# A helical minibinder on a bacterial effector binding domain

The surface covered by this binder is a stretch of β-sheet flanked by helices and loops, with apolar side chains in the middle and charged ones around them. It belongs to a Planococcaceae protein containing a bacterial transcription activator effector binding domain. The 66-residue binder lays its first helix along this surface, while its second rests against a flanking target helix. All structures and binding effects described here are computed, not measured in a laboratory.

Target: MPAHKSVTIRALVTRHTGIFQDYATIVPEKARSFMEKLQDTDYQAHVEVALFEPKSGIDHEEGHFYVGVLVSHQPPHPPAGMEYIEITRDYAFARGTTEEIGTLHEKLTNWMLDENLQFDLSGYIVEMYFPTETAEEVEIYLPVKTN

Starting binder: MKRLSLEERELRYIYVFAFYINLGDFRELAKKKGWTKEEFKEGLKEFQKDFRKDFQKYMRAYRKKR

Each mutant is made from the best design so far and compared with it. Replaced residues always belong to the binder.

## Along the first helix

The first mutant combines Phe17 to Ile with Arg52 to Tyr. Phe17 lies against target Tyr23, Val27 and Phe52, and Arg52, on the second helix, forms a salt bridge with target Glu106. Predicted binding is reduced. Ile17 keeps the same neighbors but Tyr52 finds no steady partner, so the lost charge pair is a plausible, though not isolated, cause.

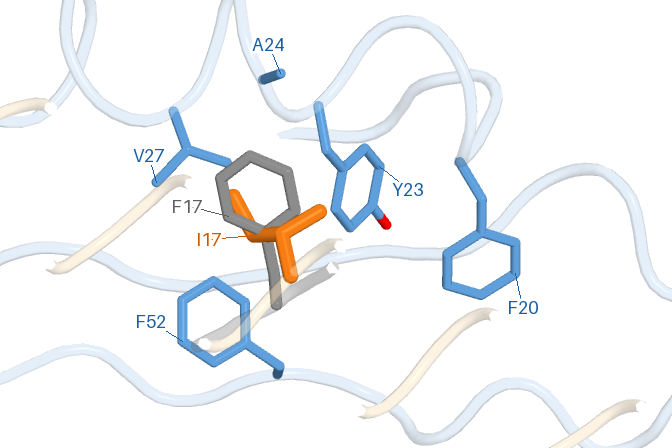
Phe17 to Ile beside target Tyr23, Val27 and Phe52, with the old side chain gray, the new one orange and target residues blue. The close-ups each come from a single predicted structure, whose polar contacts are dashed; the text counts only contacts that most of the models share.

Arg9 to Lys alters a salt bridge to Glu48 on the target's sheet. This mutant is a much poorer predicted binder. Lys9 makes no lasting contact, and binder Tyr13 also loses its hydrogen bond to Glu48. Charge alone seems insufficient without arginine's reach and hydrogen-bonding geometry.

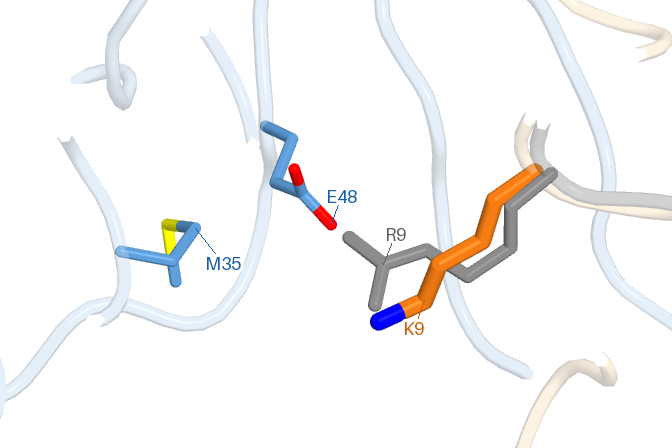
Arg9 to Lys, with target Met35 and Glu48.

Arg27 to Tyr comes with Tyr58 to Phe. Arg27 leans on target Phe119, while Tyr58, on the second helix, only grazes target Ala24. The calculation strongly disfavors the pair. Tyr27 still meets Phe119, Phe58 has no steady contact, and binder Asp25 loses hold of target Ile58. These modest shifts do not readily explain so large an effect.

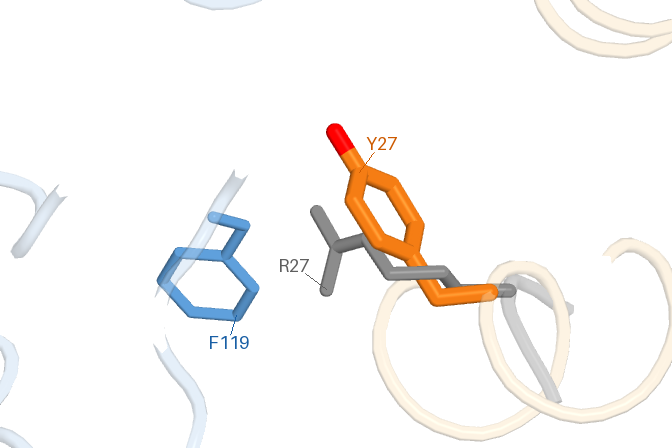
Arg27 to Tyr, with target Phe119.

Tyr15 to Thr is paired with Leu23 to Ser. Tyr15 covers target Ile101, Gly102 and His105, whereas Leu23 just brushes target Thr109. Predicted binding is weaker. Thr15 reaches only Ile101 and Ser23 has no stable partner, suggesting that the smaller side chains leave this target helix poorly covered.

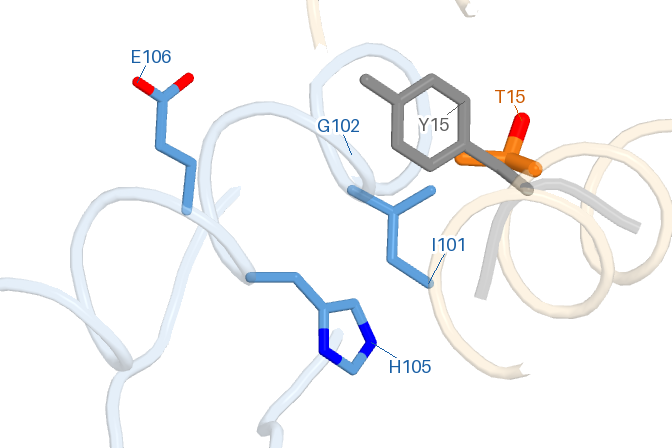
Tyr15 to Thr, with target Ile101, Gly102, His105 and Glu106.

Arg9 to Tyr and Tyr20 to Gly change the partner of target Glu48 and a ring that hydrogen-bonds to target His105 and sits among Thr109, Ile125, Ile140 and Leu142. Together they are predicted to be deleterious. Tyr9 hydrogen-bonds to Glu48 and adds contacts with target Pro28, Ala31 and Arg32, but Gly20 leaves its apolar pocket nearly empty. The vacancy and the missing salt bridge may both contribute.

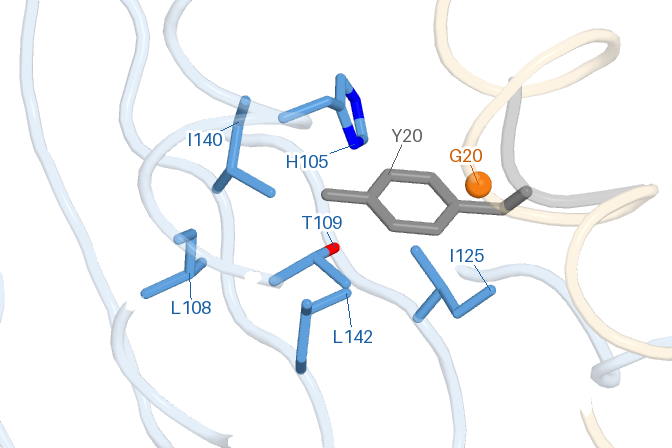
Tyr20 to Gly, with target His105, Thr109, Ile125, Ile140 and Leu142.

Leu23 to Ile reshapes a side chain in glancing contact with target Thr109. The result is a poorer predicted binder. Ile23 is equally peripheral, yet the salt bridge from binder Glu10 to target Arg32 and the hydrogen bond from binder Tyr13 to target Glu48 disappear. The local contacts offer no explanation, although β-branched residues do suit helices less well.

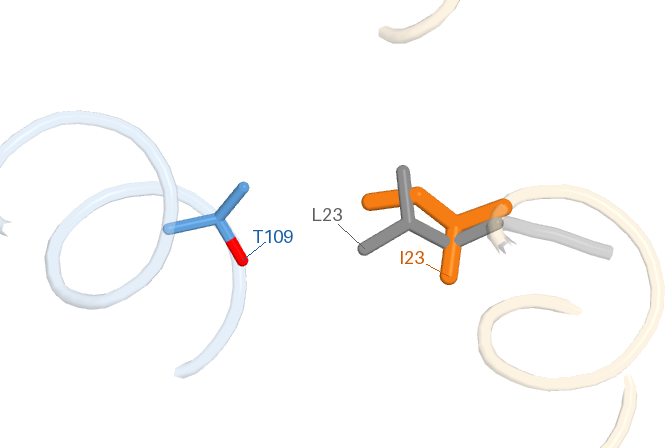
Leu23 to Ile, with target Thr109.

## Around the N-terminal loop

Arg12 to Ala shortens a first-helix residue that forms salt bridges with target Glu48 and Glu136 and touches Thr98 and Tyr129. Predicted binding is improved, and this mutant becomes the best design so far. Ala12 retains only Tyr129, but binder Met1 now meets target Pro131 and Thr132, and binder Lys2 makes a backbone-to-backbone hydrogen bond with Thr132. Removing the long side chain may let the binder's N-terminus settle against this target loop.

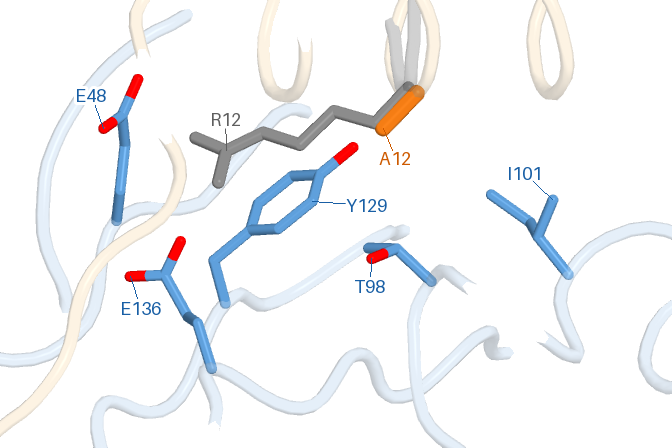
Arg12 to Ala, with target Glu48, Thr98, Tyr129 and Glu136.

With Ala12 in place, Lys2 to Thr is combined with Phe19 to Gln. Besides its backbone bond, Lys2 contacts target Thr134 and Ala135, while Phe19 rests on target His105. Predicted binding is much weaker. Thr2 preserves those contacts and adds hydrogen bonds to the loop's backbone, but Gln19 only skims the target helix, and binder Arg3 loses target Ala45 and Glu136. Either the missing ring or the rearranged N-terminus could be responsible.

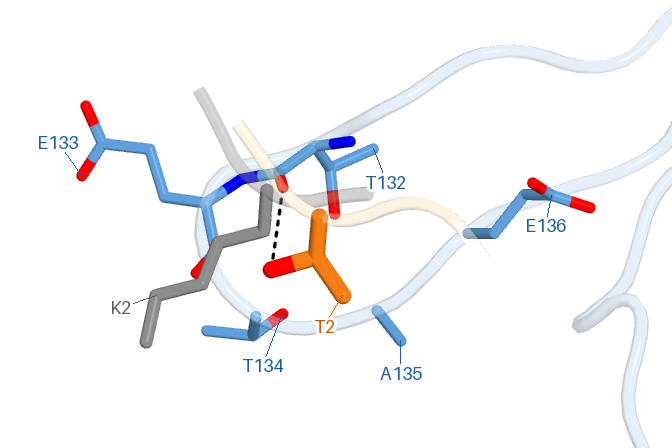
Lys2 to Thr, with the target stretch from Thr132 to Glu136.

Leu4 to Phe accompanies Arg52 to Val. Leu4 nestles against target Thr98, Tyr129 and Glu136, and Arg52 pairs with target Glu106. This combination is predicted to be strongly deleterious. Phe4 trades Tyr129 for target Glu99, and the salt bridges from binder Arg52 to Glu106 and binder Arg3 to Glu136 are gone. The ring may fit poorly here, and valine cannot supply the lost charge.

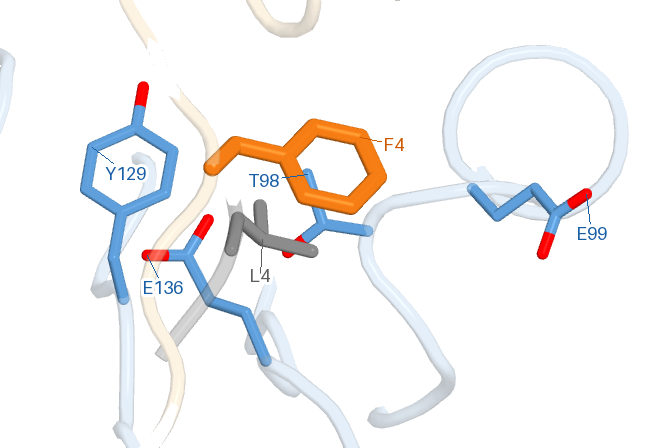
Leu4 to Phe, with target Thr98, Glu99, Tyr129 and Glu136.

## Between the target's helices

Tyr15 to Met exchanges the ring over target Ile101, Gly102 and His105 for a flexible chain. Predicted binding is greatly reduced. Met15 touches the same residues, but binder Phe17, across the helix, loses target Val27 and Phe52. A flat, rigid ring may be what keeps the helix properly seated.

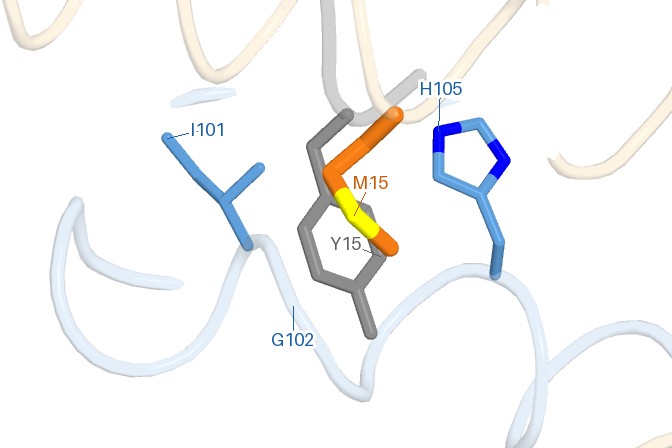
Tyr15 to Met, with target Ile101, Gly102 and His105.

Phe17 to Val is made together with Gln48 to Tyr. Phe17 occupies the patch of target Tyr23, Val27 and Phe52, while Gln48, on the second helix, touches target Glu106 and hydrogen-bonds to Thr109 and Asn110. The calculation favors this mutant, and both replacements join Ala12 in the best design so far. Val17 keeps the patch covered, and Tyr48 lies against Glu106 and Asn110, retaining the hydrogen bond to Asn110. Binder Phe19 and Leu44 gain contact with target Glu106 and Thr109, respectively. A closer fit along that helix may explain the gain, but neither replacement can be credited alone.

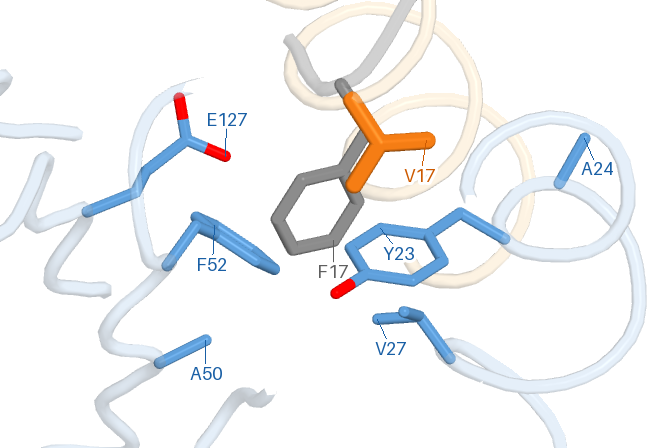
Phe17 to Val, with target Tyr23, Val27, Ala50 and Phe52.

Phe19 to Ser removes a ring that now spans target His105 and Glu106. Predicted binding is far weaker. Ser19 hardly reaches His105, which, like the earlier glutamine mutant, suggests that this spot needs a broad apolar side chain.

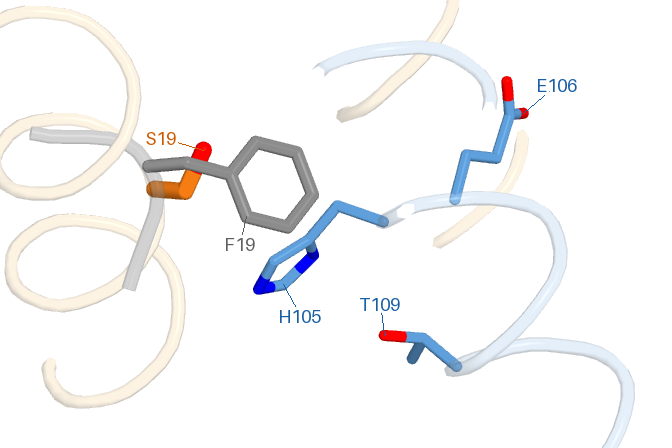
Phe19 to Ser, with target His105, Glu106 and Thr109.

Glu10 to Tyr changes a residue that touches target Pro28 and forms a salt bridge with target Arg32. This replacement is predicted to be deleterious. Tyr10 keeps Pro28 and nothing else shifts, so the lost charge pair is the likely reason.

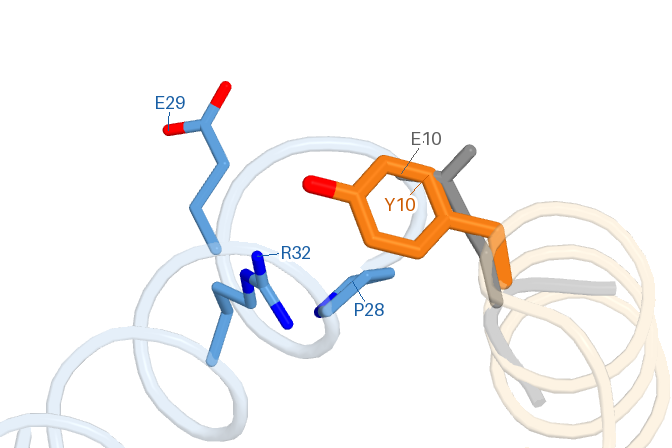
Glu10 to Tyr, with target Pro28, Glu29 and Arg32.

## The edges of the interface

Arg3 to Ser is paired with Leu44 to Tyr. Arg3 hydrogen-bonds to the backbone of target Ala45 and His46, touches Pro131 and forms a salt bridge with Glu136, while Leu44 rests on target Thr109. The mutant is a much poorer predicted binder. Tyr44 gains a hydrogen bond to Thr109, but Ser3 holds nothing steadily and neighboring binder residues lose contacts too. Serine is probably too short to tether the N-terminus, though the effect of Tyr44 cannot be separated.

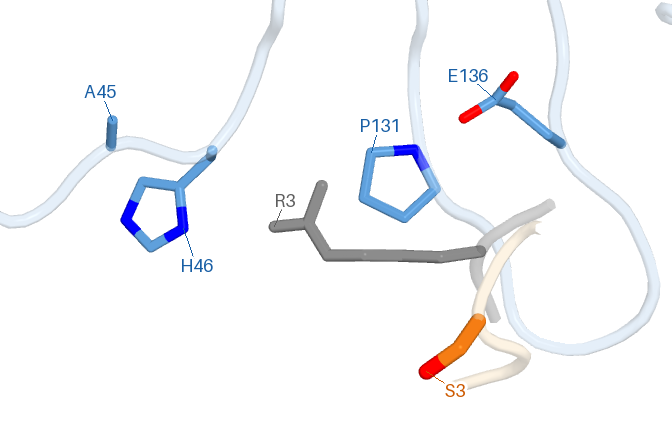
Arg3 to Ser, with target Ala45, His46, Pro131 and Glu136.

Arg9 to Trp comes with Tyr15 to Ser. Arg9 by now bridges target Glu48 and Glu136 and touches Tyr129, while Tyr15 still covers target Ile101, Gly102 and His105. The pair is strongly disfavored by the calculation. The binder cannot be placed reliably, so no new contacts can be described. Losing a charged anchor and a covering ring together may be too much.

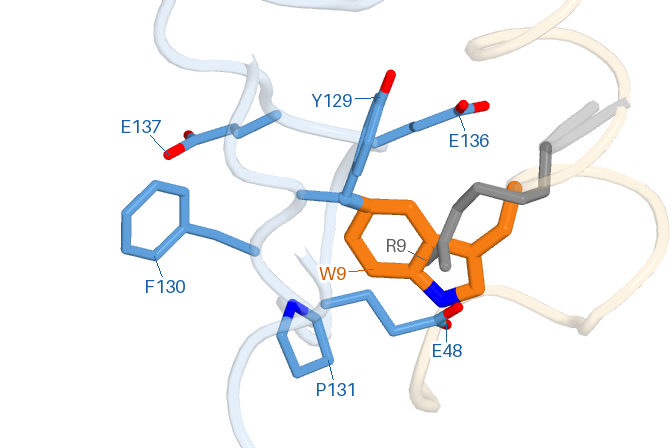
Arg9 to Trp, with target Glu48, Tyr129, Pro131 and Glu136.

Glu28 to Met is combined with Tyr48 to Leu. Glu28 touches target Gly57 and hydrogen-bonds to the backbone of Ile58, while Tyr48 engages target Glu106 and Asn110. Predicted binding is sharply reduced. Met28 keeps only Gly57, Leu48 keeps only Glu106, and the distant N-terminal loop loosens. Neither apolar side chain can replace the lost hydrogen bonds, which plausibly contributes.

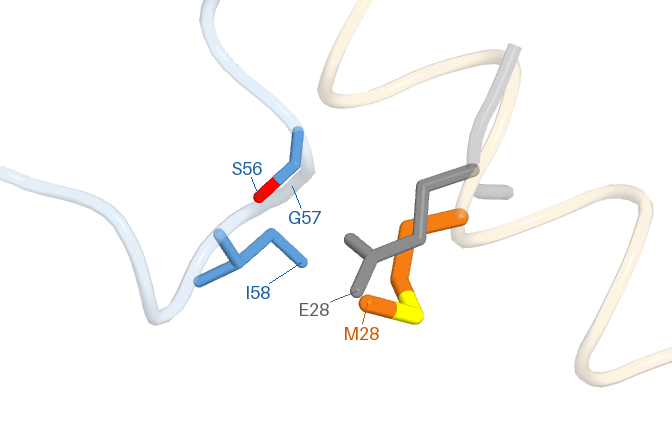
Glu28 to Met, with target Ser56, Gly57 and Ile58.

## The interface as a whole

The best design overall carries Arg12 to Ala, Phe17 to Val and Gln48 to Tyr. It is a far better predicted binder than the start, and its interface is modelled with confidence.

Final binder: MKRLSLEERELAYIYVVAFYINLGDFRELAKKKGWTKEEFKEGLKEFYKDFRKDFQKYMRAYRKKR

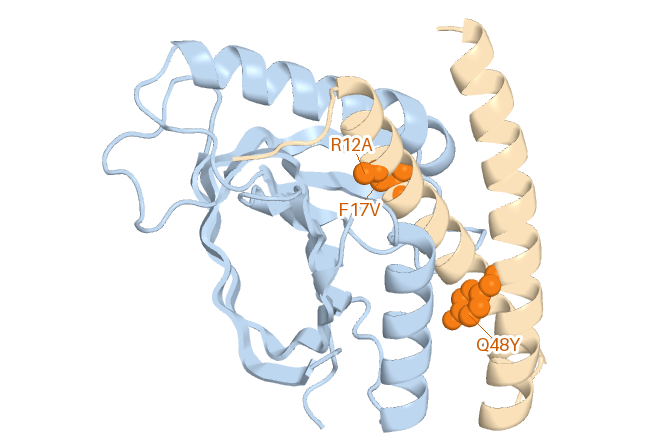
The final complex, with the target pale blue, the binder pale orange and side chains that differ from the start as orange spheres.

The predictions favor a first helix with aromatic rings at binder positions 15 and 19 against the target helix around His105, and Leu rather than Ile at 23. Binder Tyr20 fills the pocket by target Ile125, Ile140 and Leu142, though it was never changed alone. Binder Tyr13, never varied, covers target Pro28 and Tyr129 and hydrogen-bonds to Glu48. Valine suffices at position 17, at least alongside Tyr48.

Around this core, the calculation favors binder Arg9 against target Glu48 and Glu136, and binder Glu10 against target Arg32. Position 12 does better small, apparently making room for the N-terminal loop. Evidence from paired replacements also supports keeping binder Arg3, Leu4 and Arg52, and hydrogen-bonding side chains at 28 and 48. The changes predicted to be worth avoiding are stripping away the central rings, breaking the remaining charge pairs, and substituting lysine for Arg9.